# Mutating a nanobody against an actinomycete cyclase/dehydrase

The target, a cyclase/dehydrase from Actinomycetes: MADRTESSIDIAAAPGSVLDVIADFEAYPQWAAEMKRATILSEDGDGWADEVEFQLDAGVIKDTYTLRYDWDVDEDGTGVVSWHLVQASMLKALDGSYALVAAGGGTRVTYKLLVDVKVPMLGMLKRKAEKAIVDTALKELKKRVEG

The starting nanobody, numbered sequentially along its chain: QVQLVESGGGSVQAGGSLRLSCAASGNTSRIKFLGWFRQAPGKEREGVAALDRDDGDTYYADSVKGRFTVSLDNAKNTVYLQMNSLKPEDTALYYCAAIFPYPSGGPSGYVLKIYWGQGTQVTVSA

Every structure and binding effect here was predicted by computer, not measured.

1. Introducing P101L, P103A and P107G into CDR3 gave a predicted improvement in binding. The prolines at 101 and 103 had only grazed the target, whereas L101 packed against its A129 and I133, and A103 against its I133 and T136. G107 gave up packing on target Y28 and Y98 but added a backbone hydrogen bond to Y98. Shedding rigid prolines may have let the loop settle in, though no single mutation could be credited. This variant became the reference, the design to build on and compare against.

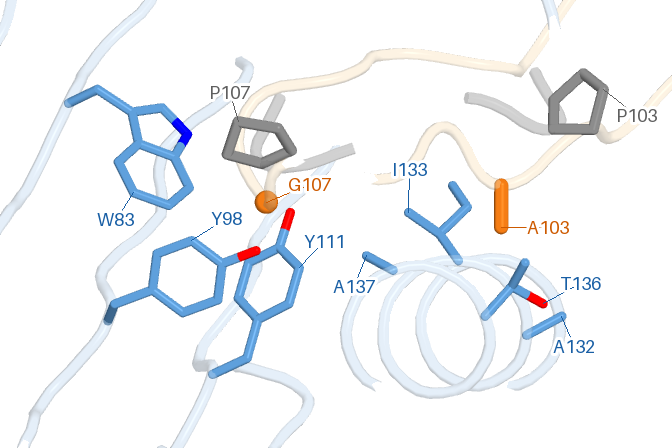
P107G and P103A near target Y98, Y111, I133 and T136, with old side chains gray, new ones orange and target residues blue. Here and below, any dashes link polar atoms that lie close in one sampled model; the text follows the consensus of the predictions, so the two can differ.

2. The predicted verdict on Y110A in CDR3: binding improved. The tyrosine had lain against target D63, Y65 and L91, with a backbone hydrogen bond to Y65, while the alanine touched I133 instead. Since the design gained despite those losses, the ring had perhaps been too bulky for the loop to sit comfortably. This became the reference.

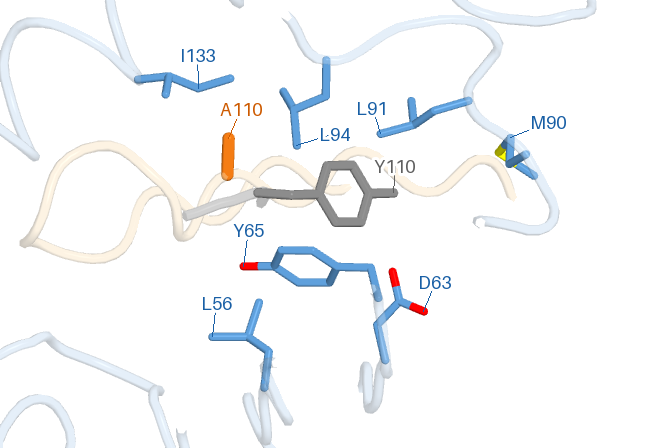
Y110A with target D63, Y65, L91 and I133.

3. I'd call Y102K, A103F and L112I, together in CDR3, a predicted loser. K102 formed a salt bridge with target E34 but lost the tyrosine's packing on L56. F103 reached the same residues as alanine, and I112 kept target V115 and V117 but let go of M121. The new charge pair may not have repaid the lost hydrophobic contact. The reference stayed.

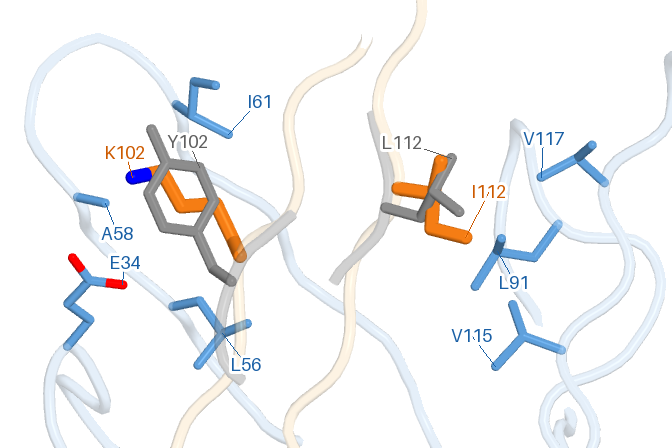
Y102K and L112I with target E34, L56, V115 and V117.

4. On this prediction, A110P would leave binding about the same. Proline swapped alanine's contact with target I133 for Y65 and L91, while binder S108 lost its hydrogen bond to target Y69. The position seemed to accept either compact side chain, and alanine was kept.

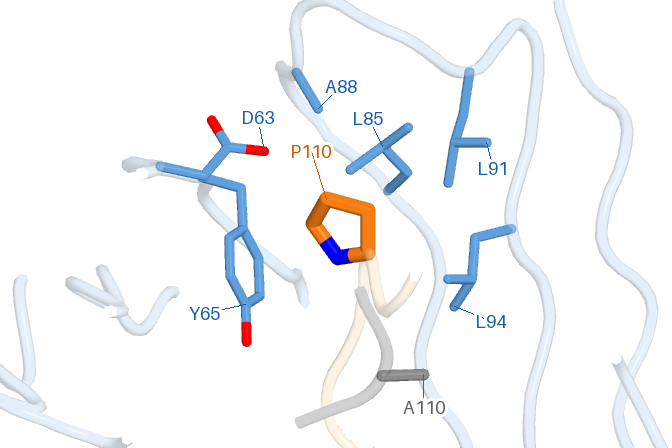
A110P with target Y65 and L91, the old binder laid onto the new pose.

5. With G105P and V111S engineered into CDR3, the target was predicted to find an essentially unchanged partner. P105 traded a backbone hydrogen bond to target E140 for packing on W31, A32 and E140. S111 only brushed the target, where valine had rested on its L56, D63 and Y65. Gains and losses may have cancelled, and neither mutation was kept.

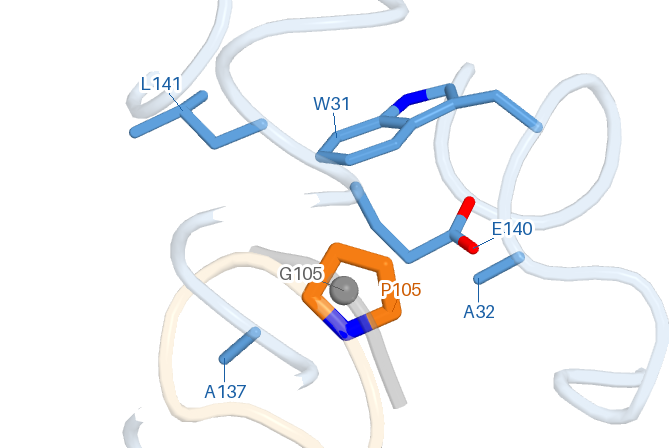
G105P with target W31, A32 and E140.

6. Introducing A50Y into CDR2 brought a predicted decline in binding. Alanine had packed on target L125, and tyrosine reached L122 as well, but a backbone hydrogen bond between binder G47 and target P120 disappeared. The large ring may have crowded a spot that alanine already fitted. It was dropped.

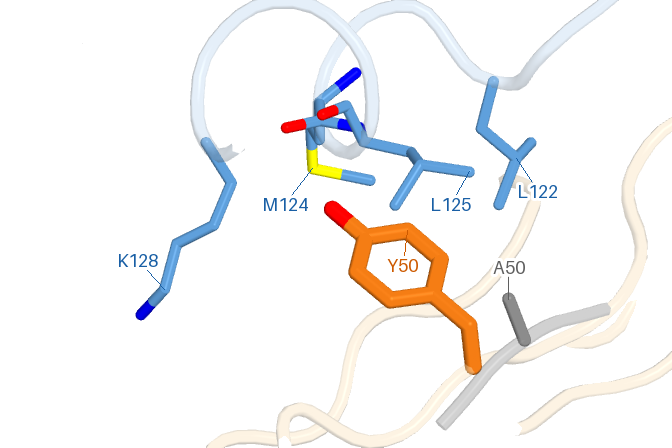
A50Y with target L122 and L125.

7. The computed verdict on Y59N in CDR2, with L112G and Y115F in CDR3: binding worsened sharply. N59 touched target L122, giving up the tyrosine's packing on M124 and L125 and its hydrogen bond to K128. G112 had no side chain to fill leucine's place against target V115, V117 and M121. F115, lacking a hydroxyl, lost the hydrogen bond to the backbone of target V60 and made no lasting contact. Any of these losses could have contributed, and all three mutations were discarded.

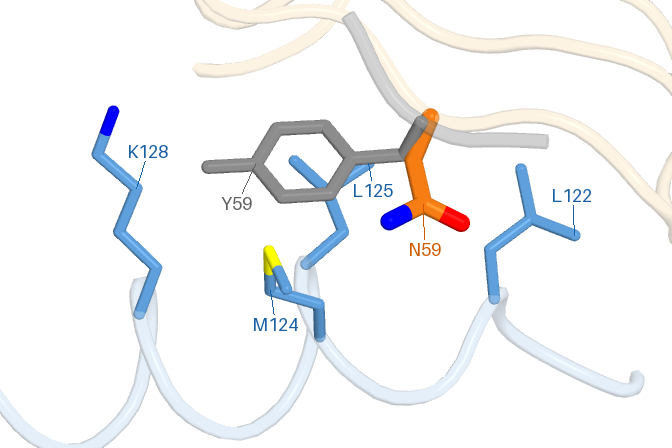
Y59N with target L122, M124, L125 and K128.

8. I'd call G107L in CDR3 neutral for predicted binding. Glycine's backbone hydrogen bonds to target Y98 and Y111 gave way to leucine packing on I22 and Y98. This looked like an even exchange of polar for hydrophobic contact, and the reference kept glycine.

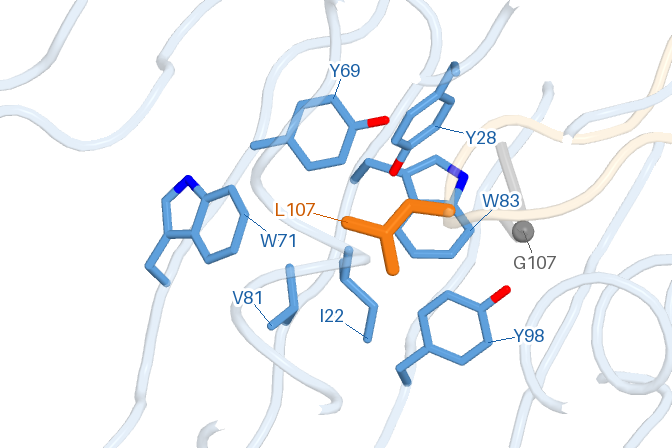
G107L with target I22 and Y98.

9. On this prediction, N27Q and F33Y in CDR1, with I99L in CDR3, would make binding much weaker. Q27 sat on target V60 just as asparagine had, and position 99 went from faint contact to nothing steady. The clearest change was at 33: phenylalanine had packed on target L125, K128 and A129, but tyrosine held only L125. Its hydroxyl may have fitted poorly there, though it was not tested alone. The variant was set aside.

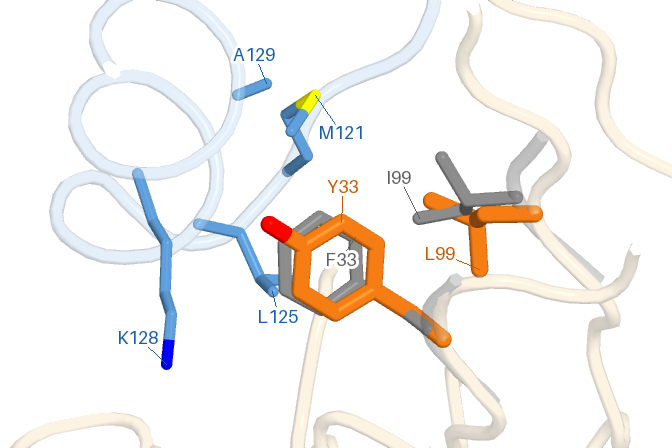
F33Y and I99L with target M121, L125, K128 and A129.

10. With S104R and L112F built into CDR3, the target was predicted to find a far looser partner. R104 packed on target A32, M35 and L56, which serine had only skimmed, and F112 added L91, A129 and I133 to leucine's contacts. Meanwhile binder R45, G47 and I114 lost hold of target V119, P120 and M90, respectively. The extra bulk may have pushed the rest of the nanobody out of place. Neither mutation was kept.

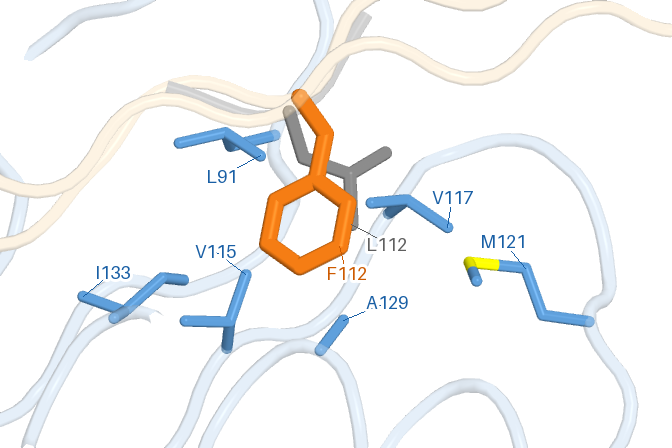
L112F with target L91, V115, V117, M121, A129 and I133.

11. Introducing G105L, G107L and A110D into CDR3 produced a predicted decline in binding. Both leucines packed on target Y28, at the cost of the glycines' backbone hydrogen bonds to E140, Y98 and Y111. D110 left target I133 and sat near the similarly negative D63. As G107L alone had been neutral, suspicion fell on that repulsion or on crowding between the leucines. The reference stood.

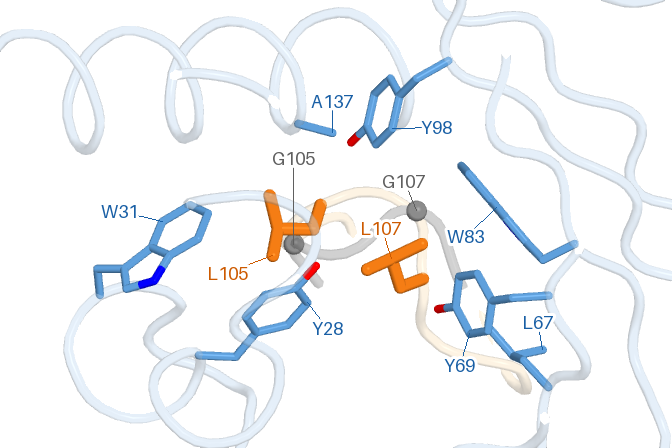
G107L and G105L with target Y28, W31 and Y98, the old binder laid onto the new pose.

12. The predicted verdict on D52E in CDR2: binding worsened greatly. Glutamate preserved the salt bridge to target K128 and added packing on it, so the local contacts did not explain the drop. Binder R45 and G47 lost their contacts with target V119 and P120, hinting that the longer side chain shifted the nanobody. Aspartate stayed.

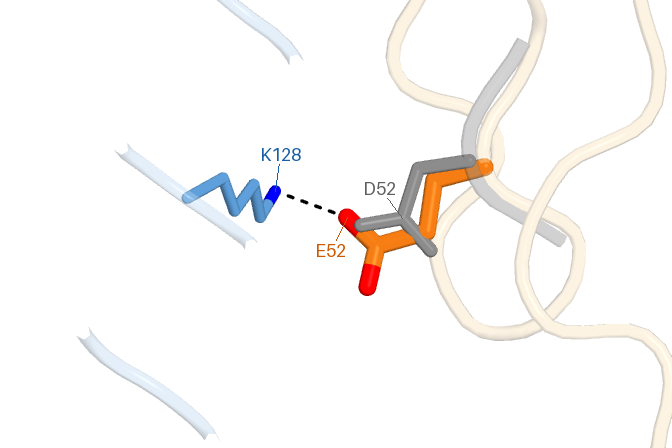
D52E with target K128.

13. I'd call R30K in CDR1 a draw for predicted binding. Lysine made the same salt bridge to target E34 as arginine, suggesting that either positive side chain could do the job. The reference kept arginine.

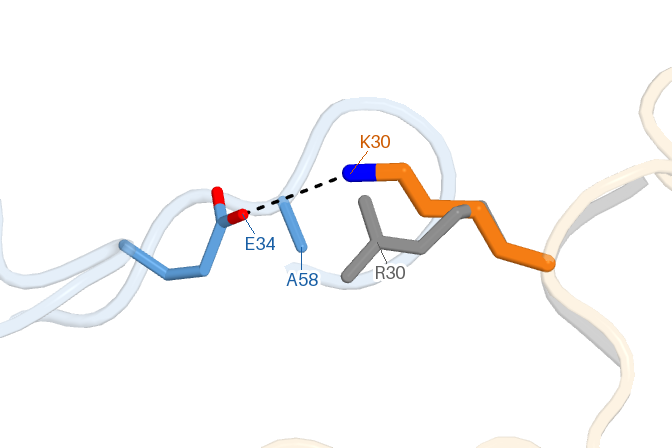
R30K with target E34 and A58.

14. On this prediction, G109K and Y115D in CDR3 would make binding weaker. K109 packed on target Y65, L91 and L94 where glycine had made little contact, but brought a charge into largely hydrophobic surroundings. D115 lost the tyrosine's packing on target I61 and its hydrogen bond to the V60 backbone. Either could have been costly, and both were dropped.

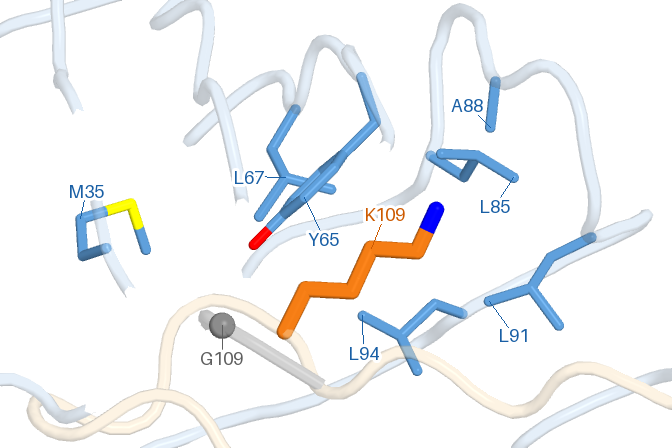
G109K with target Y65, L91 and L94.

15. With R30Y in CDR1 and L101W and Y115R in CDR3, the target was predicted to find a much looser partner. Y30 exchanged the salt bridge to target E34 for packing on A58, V60 and I61 and a hydrogen bond to the A58 backbone. W101 spread beyond leucine's contacts onto target V115, V117 and K126, while R115 lost the tyrosine's grip and only grazed V60. The broader aromatic packing apparently did not offset what was lost, and the reference was unchanged.

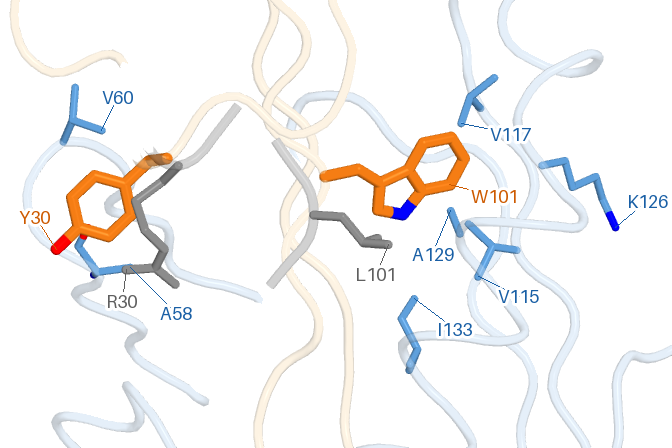
L101W and R30Y with target A58, V60, V115, V117, A129 and I133.

16. Introducing Y59P in CDR2 and G105P in CDR3 gave no real shift in predicted binding. P59 kept target M124 but lost L125 and the hydrogen bond to K128. P105 again replaced a backbone hydrogen bond to target E140 with packing, here on W31, A32, A137 and E140. Either binder Y59 was dispensable or P105 made up for it. Neither mutation was carried forward.

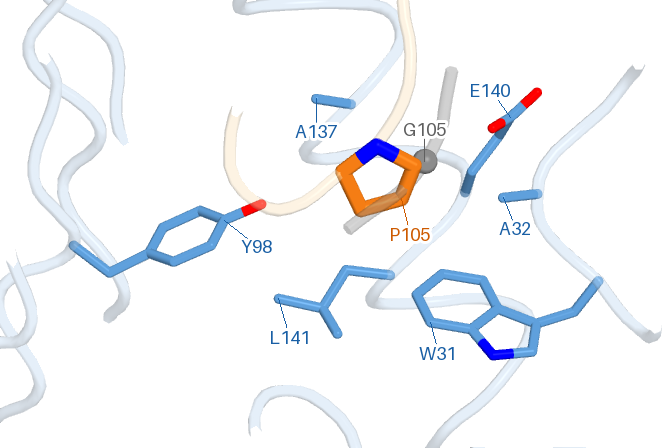
G105P with target W31, A32, A137 and E140.

17. The computed verdict on S108G and L112I in CDR3: binding improved greatly. G108 kept the backbone hydrogen bond to target Y65 while giving up serine's packing on F54 and W83 and its hydrogen bond to Y69. I112 held target V115, V117 and M121 and added A129. Nearby, binder A110 met target L113, binder V111 met I61, and binder G105 took over hydrogen bonding to Y98 from G106 and G107. Glycine may have freed the loop to reseat, but neither mutation was tested alone, and L112I had also appeared in the losing variant 3. This became the reference.

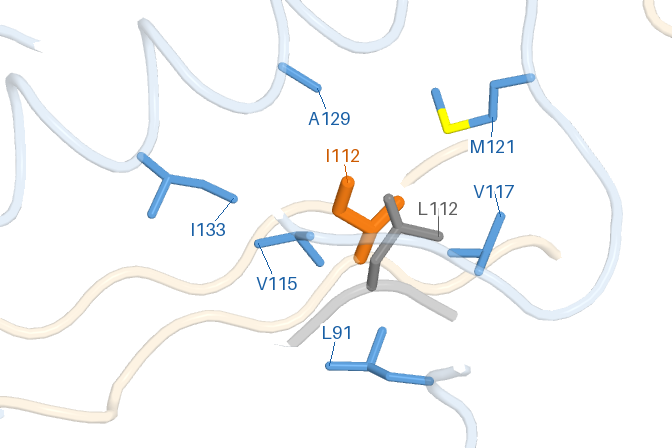
L112I with target V115, V117, M121 and A129.

The best design overall was variant 17, carrying P101L, P103A, P107G, S108G, Y110A and L112I. It was predicted to bind far better than the starting nanobody, and its interface was modelled with confidence.

Its sequence: QVQLVESGGGSVQAGGSLRLSCAASGNTSRIKFLGWFRQAPGKEREGVAALDRDDGDTYYADSVKGRFTVSLDNAKNTVYLQMNSLKPEDTALYYCAAIFLYASGGGGGAVIKIYWGQGTQVTVSA

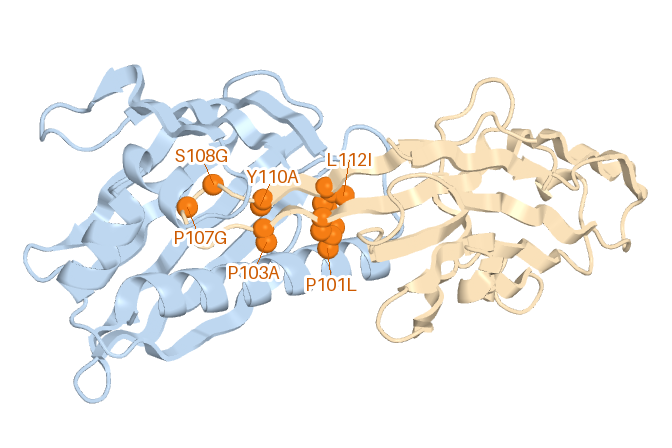
The whole final complex, with the target pale blue, the binder pale orange and the side chains that differ from the start as orange spheres.

So what did this target want? Above all, the predictions favored a CDR3 with small residues at 103 and 110 and glycines at 105 and 108, whose backbones hydrogen-bonded to target Y98, E140 and Y65. Medium hydrophobic side chains supplied much of the packing: binder L101 on target A129 and I133, V111 on L56, I61 and L91, and I112 on V115, V117, M121 and A129. Among the aromatics, binder F100 lay on target V60 and I61, and Y102 on M35 and L56. Binder Y115, hydrogen-bonded to the V60 backbone, looked worth keeping, since every variant that replaced it fared worse, though always alongside other mutations.

Outside CDR3, the favored design set F33, a small A50 and Y59 against target L125, and surrounded target K128 with aspartates at 52, 55 and 57. Position 30 offered target E34 a positive charge, with arginine or lysine serving equally well. Framework residues F37, E44, R45 and W116 covered the target's loop from V119 to M121.

The clearest things to avoid, by these predictions, were a tyrosine at binder position 50 and a glutamate at 52. Combined mutations also cast doubt on tyrosine at 33, large aromatics at 101, 103 or 112, glycine at 112, and new charges at 102, 104, 109 or 110. Side chains that touched more of the target often came with weaker predicted binding, so the predictions favored a close fit over added bulk.